Target, an SDR-like Ig domain-containing protein from an unclassified Microbacterium: MVGVTSITGPTPGGQLTVGDVATLKGTWDATAANPQPGEAFTIGLPAQFDFPEAITFPLWGVDDNGDPISYGTCITDPATSVATCTLSDAVAGRIDISGTWEFDIEAVEATELKAVEFDLNGAKVPRCGPAPVSRSRGRRRW

Starting binder, a nanobody (VHH): QVQLVESGGGLVQVGGSLRLSCVVSGSISKYYNIGWYRQAPGKRREMVADITYSGTTYYAGSVKGRFTISRDNAKKTSYLQMNNVKPEDTGVYYCRLLSTGDYWGQGTQVTVSS

The two are predicted to dock like this:
């Protein structure tokens, strides 16, 4: 199970515009699964966002005591707009593991849509705001 | 090239405090995580603390409540404030930067006197 929990821009609660960087936060949950080393999950961004750079980050979870542990690594790819998180040997022999992930994303395309769609490990998931709005969207007089 | 320079290590008495610094030099992405790791003689290197670009922090259970990691983005520096140190905190402390590459400092010795 992969989920998005928040998108937070430079102004908390404010709108995004093209060029803004926001923090995308989410969860991963392998409870009731049998995760194996080398298995991966993906986070696909909607067209309105991309990754600023190709970056490697730790995939955080918790150990049996509830303390942080890395269960793998994530790599962001601006060419595909996909982040891939790959489980390491730390998951071997474990069940009921879960954790969080976070990535910076950049608003690269404005939209008038109220929700944008993430591809969370193959599941299309709509998310309401904040989404980038056009500053130059032409206003029509009546 | 990227360089990481740790400083602030030394001898400290049990229950005392010490502050480590890690200065990053060279051309790096602004999207980087800095972590602190330690290695005691005869043991494997273990994570102590990590701080993300956005300021989210993670602490090993053995140091939670005693150590504080922070960063100063303008100075490209991470700090590890070590309070109420214990003999188990003795070891070489390494700074790690994970971004477009995976970089380590040379380490700074922390010795907690018994």
């Amino acid at each position: 199970m992969v989920g998005v929990t928040s998108i937070t821009g430079p102004t908390p609660g404010g709108q995004l515009t093209v060029g803004d960087v926001a923090t995308l936060k989410g969860t991963w949950d392998a409870t009731a699964a049998n995760p194996q080393p080398g298995e991966a999950f993906t986070i696909g961004l909607p067209a309105q966002f991309d990754f600023p750079e190709a970056i490697t980050f730790p995939l955080w979870g918790v150990d049996d005591n509830g303390d942080p542990i890395s269960y793998g690594t994530c790599i962001t790819d601006p060419a595909t707009s996909v982040a891939t998180c790959t489980l390491s040997d730390a998951v071997a022999g474990r069940i009921d593991i879960s954790g969080t992930w976070e990535f910076d994303i950049e608003a690269v395309e404005a939209t008038e849509l109220k929700a944008v769609e993430f591809d969370l490990n193959g599941a299309k998931v709509p998310r309401c705001g904040p989404a980038p709005v056009s500053r130059s969207r032409g206003r029509r007089r009546w | 090239q990227v360089q990481l320079v740790e400083s602030g290590g030394g001898l400290v008495q049990v229950g005392g405090s010490l502050r480590l610094s890690c200065v990053v030099s060279g051309s790096i992405s602004k999207y980087y995580n800095i972590g602190w790791y330690r290695q005691a003689p005869g043991k494997r290197r273990e994570m102590v603390a990590d701080i993300t670009y956005s300021g989210t922090t993670y602490y090993a259970g053995s140091v939670k409540g005693r150590f504080t990691i922070s960063r100063d983005n303008a100075k490209k520096t991470s700090y590890l404030q070590m309070n109420n140190v214990k003999p188990e905190d003795t070891g070489v402390y390494y700074c790690r930067l994970l971004s477009t590459g995976d970089y380590w400092g040379q380490g700074t010795q922390v010795t907690v006197s018994s």

Numbering is sequential along each chain and follows no antibody scheme. The structures and binding effects described here were computed, and only experiments could confirm them.

The site lay mostly on target strands. It combined nonpolar side chains (Ile55, Phe57, Pro58, Trp60 and Pro68) with acidic ones (Glu53, Glu102 and Asp104), and the starting binder met it with all three CDR loops and framework Met47. Each trial was built on and compared with the best design so far, the incumbent.

## Trial 1: S99D

With S99D, the binder was predicted to grip the target far worse. Its Ser99, in CDR3, had formed a backbone-to-backbone hydrogen bond with target Thr56, and the variant could not be placed reliably. A charged side chain may be hard to fit where two backbones meet.

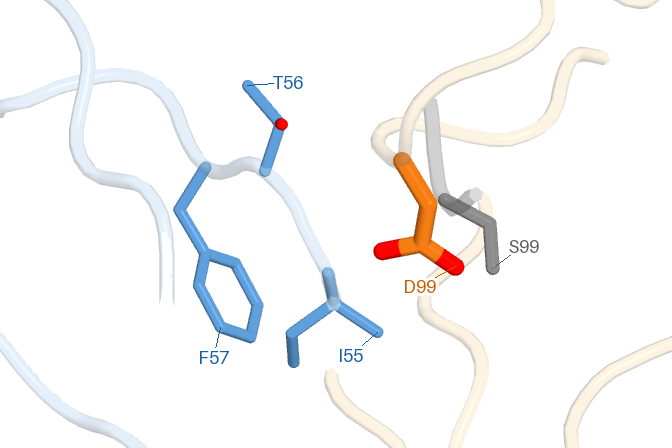
S99D beside target Ile55, Thr56 and Phe57, with the old side chain gray, the new one orange and target residues blue. In every panel, a dashed line is a polar contact in that particular model; some don't hold up in repeat predictions, and the text doesn't count them.

## Trial 2: N33L

N33L was a large predicted regression from the incumbent. Binder Asn33, in CDR1, had only grazed target Phe57 and Pro58. Leucine might seem suited to those nonpolar neighbors, but it left the pose uncertain, and such light contacts did not explain why.

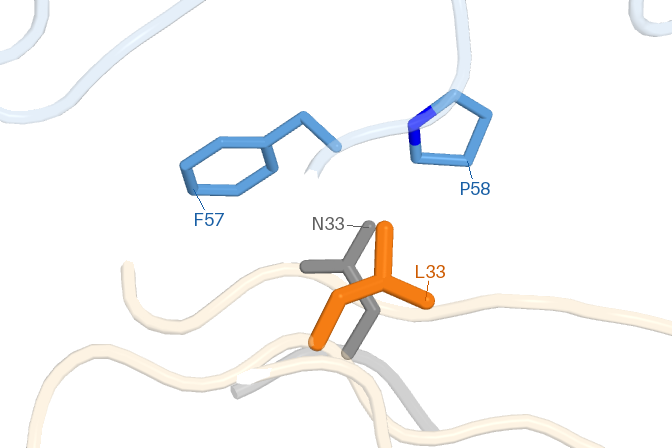
N33L with target Phe57 and Pro58.

## Trial 3: S29F+Y53F

With S29F+Y53F, predicted binding weakened. Binder Ser29 (CDR1) had hydrogen-bonded to target Glu53, while Tyr53 (CDR2) rested against target Asp104. No dependable pose emerged. Both changes removed a hydroxyl near an acid, a plausible cost, but their effects could not be separated.

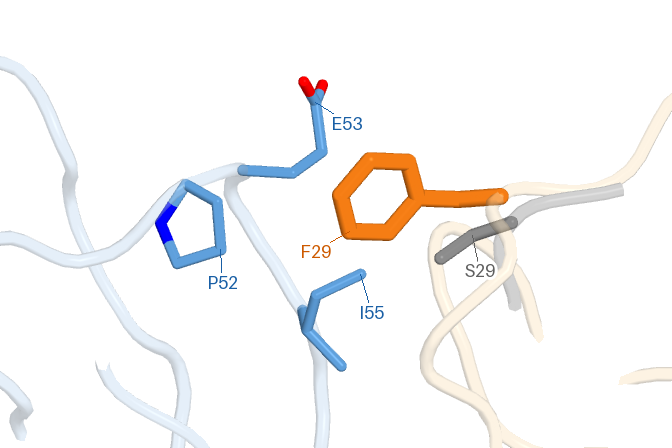
S29F near target Pro52, Glu53 and Ile55.

## Trial 4: Y58R

Against the incumbent, Y58R was computed to be strongly negative for binding. The ring of binder Tyr58, in CDR2, had lain against target Trp60 and Pro68. Flexible, charged arginine gave no settled pose and was probably a poor substitute for that flat surface.

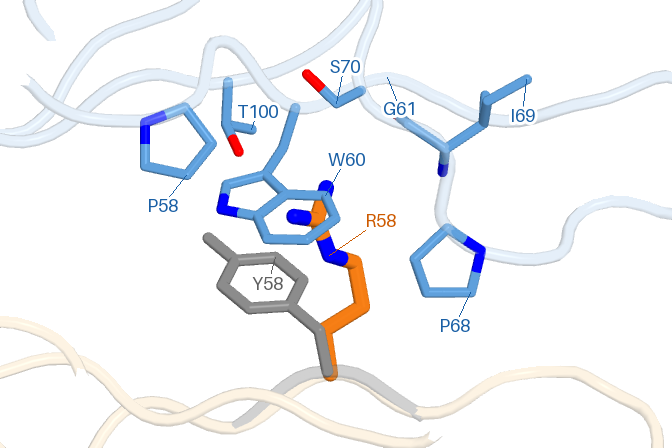
Y58R laid onto the earlier design's pose, near target Pro58, Trp60, Pro68 and Ser70.

## Trial 5: T56S+Y58F

The binder with T56S+Y58F was predicted to underperform the incumbent by a wide margin. Its Thr56, in CDR2, had hydrogen-bonded to target Glu102. Serine kept the hydroxyl and phenylalanine kept the ring that had met target Trp60 and Pro68, yet the placement became unreliable. Neither change could be blamed individually.

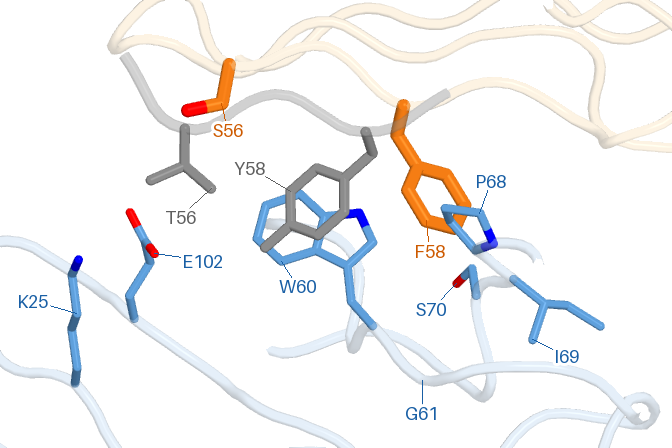
T56S+Y58F with target Lys25, Trp60, Pro68 and Glu102.

## Trial 6: L98T

L98T amounted to a large predicted setback. Binder Leu98, in CDR3, had covered target Thr56, Phe57 and Pro58. Threonine, which yielded no trustworthy pose, was probably too short and polar for this largely hydrophobic stretch.

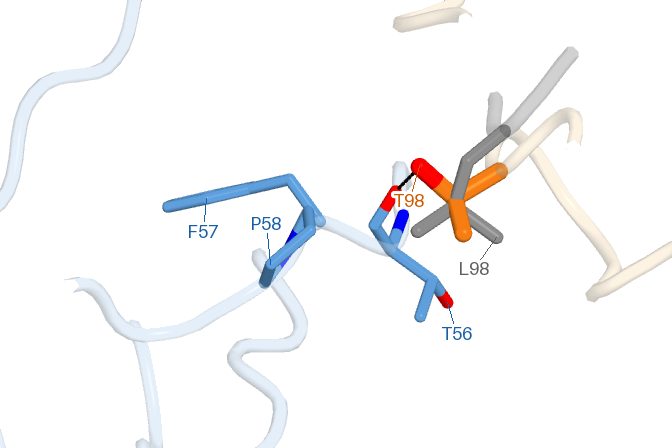
L98T beside target Thr56, Phe57 and Pro58.

## Trial 7: S29Y+Y58L

With S29Y+Y58L, the modelled grip was far worse. Bulky tyrosine replaced the binder serine bonded to target Glu53, and leucine replaced the ring against target Trp60 and Pro68. The pose was unresolved, and either substitution could have been responsible.

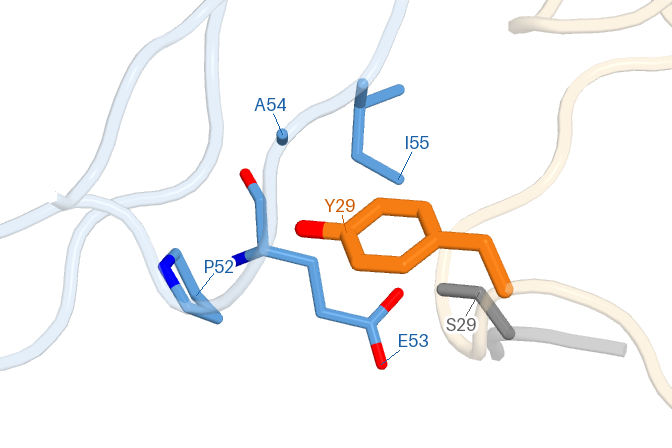
S29Y laid onto the earlier design's pose, near target Pro52, Glu53, Ala54 and Ile55.

## Trial 8: Y58H

Y58H was a predicted step back from the incumbent, and the binder could not be positioned with confidence. Histidine kept a ring, but a smaller, more polar one that presumably covered target Trp60 and Pro68 less well than tyrosine.

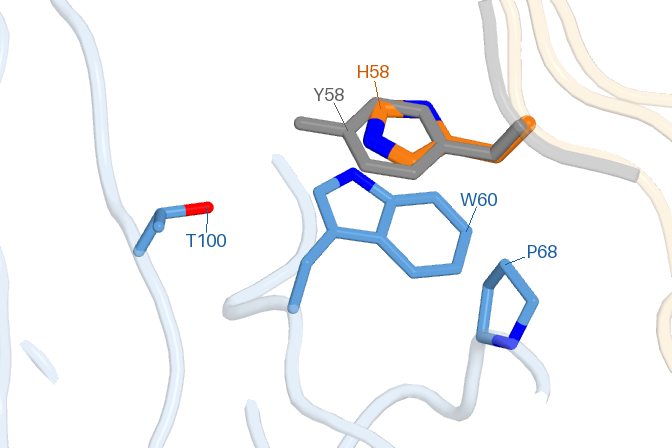
Y58H with target Trp60, Pro68 and Thr100.

## Trial 9: Y58K

With Y58K, binding was expected to weaken. Like arginine, lysine offered target Trp60 and Pro68 a charged chain in place of an aromatic face, and its pose was likewise doubtful. The contacts did not show why its penalty was smaller.

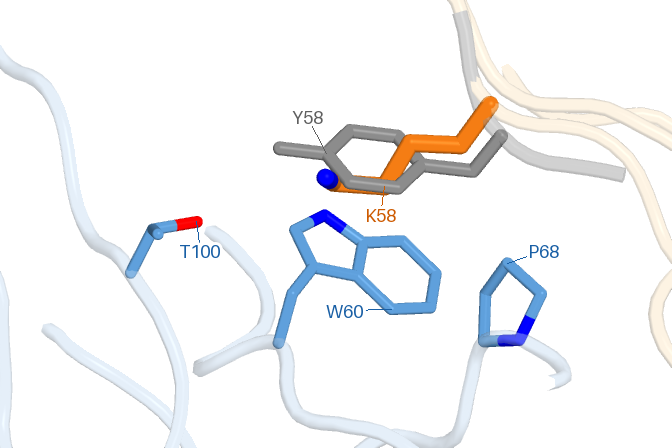
Y58K near target Trp60, Pro68 and Thr100.

## Trial 10: S99P

The computed outcome for S99P was strongly negative, with no credible pose. Proline restricts the backbone and lacks an amide hydrogen, either of which could disrupt the pairing of binder Ser99 with target Thr56. Together with S99D, this suggested little tolerance at that close approach.

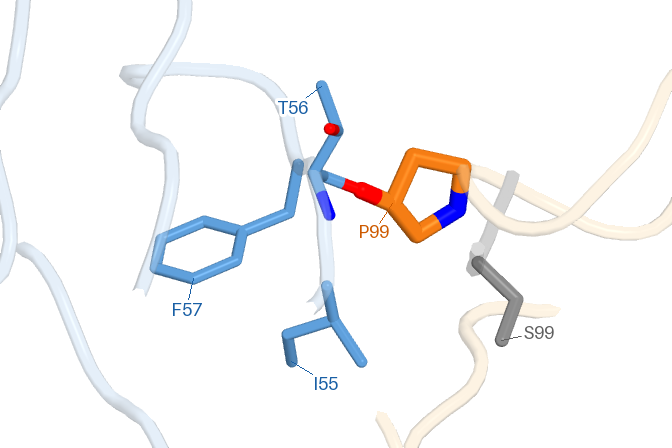
S99P beside target Ile55, Thr56 and Phe57.

## Trial 11: Y59T

The binder with Y59T was predicted to outbind the incumbent, and replaced it. This CDR2 position only brushed target Pro68, both before and after. The gains came elsewhere, as binder Thr52 settled against target Glu102 and Ser54 against target Thr23. The smaller residue may have let the loop reseat.

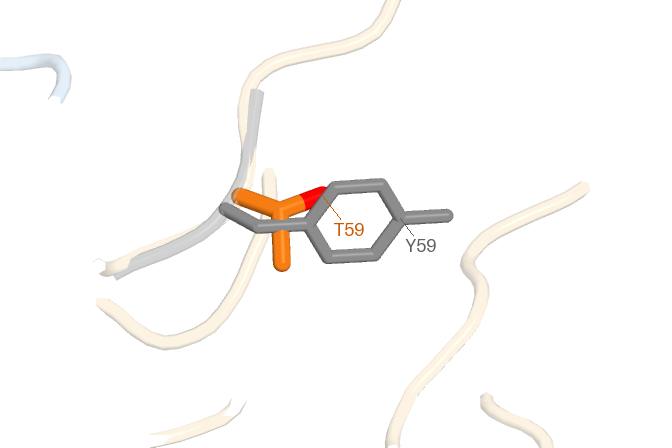
Y59T, with no target residue close enough to be drawn.

## Trial 12: D50E

D50E was a major predicted setback. Binder Asp50, in CDR2, had rested against target Trp60. Glutamate kept that contact and also reached target Pro58, but binder Asn33 lost the hold it had by then gained on that proline. The longer acid may have crowded its neighbor and pushed charge onto a nonpolar surface.

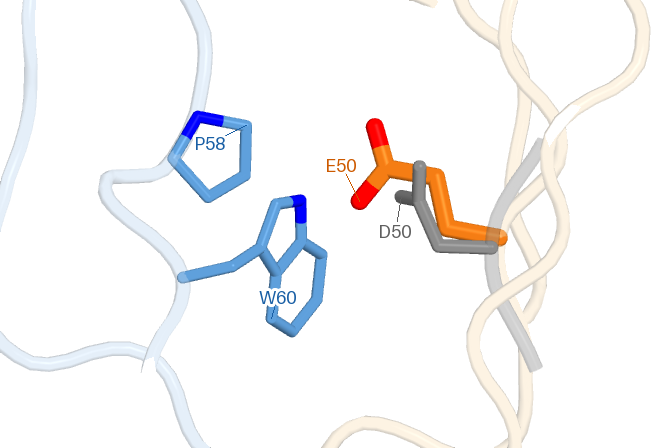
D50E with target Pro58 and Trp60.

## Trial 13: T52S

With T52S, the binder was predicted to grip better and became the incumbent. Its Thr52, in CDR2, had pressed against and hydrogen-bonded to target Glu102, whereas serine made no steady contact. Binder Tyr31 gained a hydrogen bond to target Asp104, and Tyr53 reached that residue's backbone and target Phe57.

In exchange, binder Tyr31 left target Val21, Ser54 left target Thr23, and binder Thr56 lost its bond to Glu102. Removing the methyl group perhaps allowed a favorable shift toward Asp104.

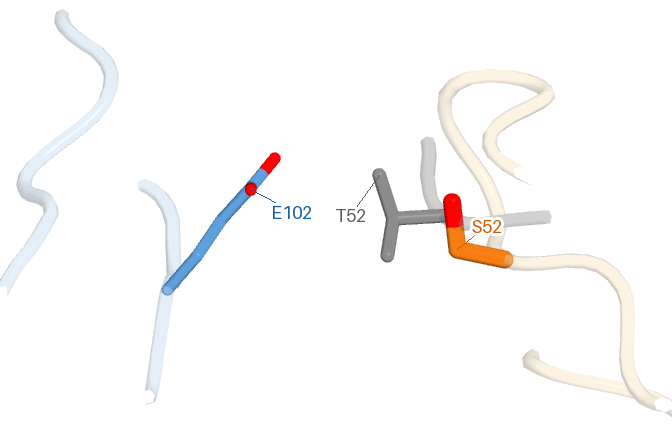
T52S near target Glu102.

## Trial 14: L98Q

L98Q was a computed regression. Binder Leu98 had contacted target Thr56 and Pro58, and glutamine kept only Pro58. Binder Tyr53 moved from target Phe57 to Ile55, while the Tyr31 bond to target Asp104 and the Asn33 contact with target Pro58 disappeared. As with threonine, a polar side chain seemed ill suited here.

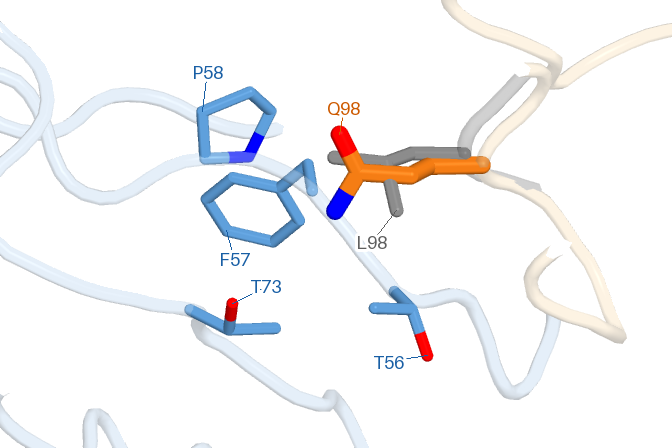
L98Q with target Thr56, Phe57, Pro58 and Thr73.

## Trial 15: N33A

With N33A, predicted binding weakened sharply. Binder Asn33 had sat against target Pro58, which alanine scarcely reached. Binder Leu98 gained target Phe57 and Tyr53 shifted from Phe57 to Ile55, but Tyr31 and Tyr53 each lost a hydrogen bond to target Asp104. Since leucine also fared badly, asparagine's shape or polar amide probably mattered.

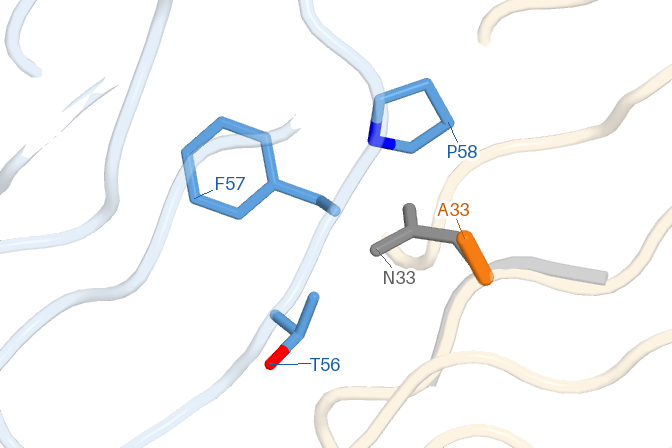
N33A beside target Thr56, Phe57 and Pro58.

## Trial 16: Y58F

Y58F, this time alone, was computed to be negative for binding. The ring still met target Trp60 and Pro68, but the contacts elsewhere changed as they had with L98Q, including the loss of binder Asn33 from target Pro58. Tyrosine's hydroxyl appeared to matter, although the ring's own contacts did not reveal how.

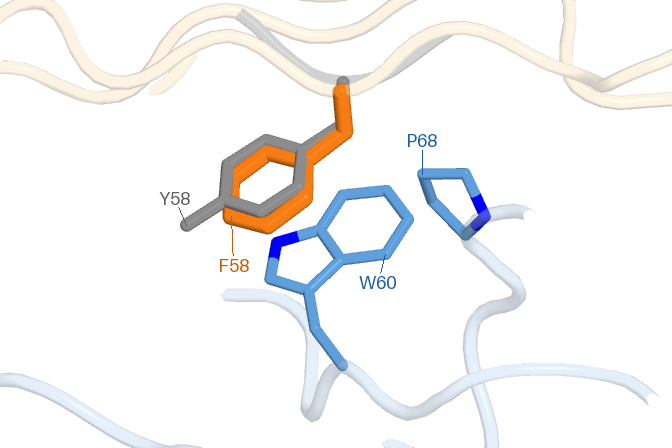
Y58F with target Trp60 and Pro68.

## Trial 17: Y53A+T100Q

The binder with Y53A+T100Q was predicted to outbind the incumbent, and both changes were kept. Binder Tyr53 had contacted target Phe57 and Asp104, hydrogen-bonding to the latter, whereas alanine only skimmed Asp104. In CDR3, Thr100 had grazed target Ala54 and Ile55, and the longer glutamine formed a hydrogen bond with target Glu53.

Binder Tyr31 lost its bond to Asp104, but framework Tyr37 met target Ser70, Ser52 bonded to target Glu102, and binder Thr56 bonded to target Lys25. The new polar contacts may have outweighed the losses, though neither change was tested alone.

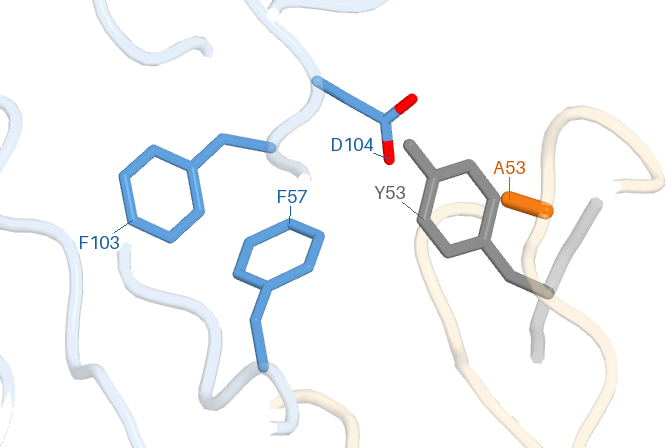
Y53A near target Phe57, Phe103 and Asp104.

## The resulting design

The best design overall carried T52S+Y53A+Y59T+T100Q: QVQLVESGGGLVQVGGSLRLSCVVSGSISKYYNIGWYRQAPGKRREMVADISASGTTYTAGSVKGRFTISRDNAKKTSYLQMNNVKPEDTGVYYCRLLSQGDYWGQGTQVTVSS

It was predicted to bind far better than the starting nanobody, and its interface was modelled with confidence.

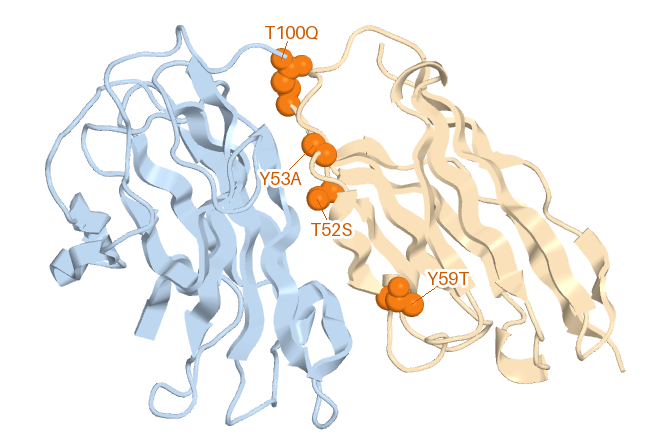
The final complex, with the target pale blue, the binder pale orange and side chains that differ from the start as orange spheres.

## What the target wants

The predictions favored a nonpolar center. Binder Tyr58 lay against target Trp60 and Pro68, supported by Met47 and the short Asp50, while Leu98 and Asn33 covered target Pro58. Binder Ser99 paired its backbone with target Thr56, and Tyr31 covered target Pro52 and Ile55.

Around that center, the models favored hydrogen-bond donors facing the target's acids: binder Ser29 and Gln100 at Glu53, and binder Ser52, Ser54, Thr56 and the Tyr58 hydroxyl at Glu102. Framework Tyr37 bonded to target Ser70, and framework Lys64 formed a salt bridge with target Asp67. Hydrogen bonds to Asp104 appeared dispensable.

Smaller side chains were favored at binder positions 52 and 59, as was alanine at 53 when paired with Gln100. The predictions argued against replacing Tyr58 or Asn33, making position 98 polar, lengthening Asp50, or putting aspartate or proline at 99. Aromatic residues at 29 also looked unfavorable, but were only tried alongside other changes.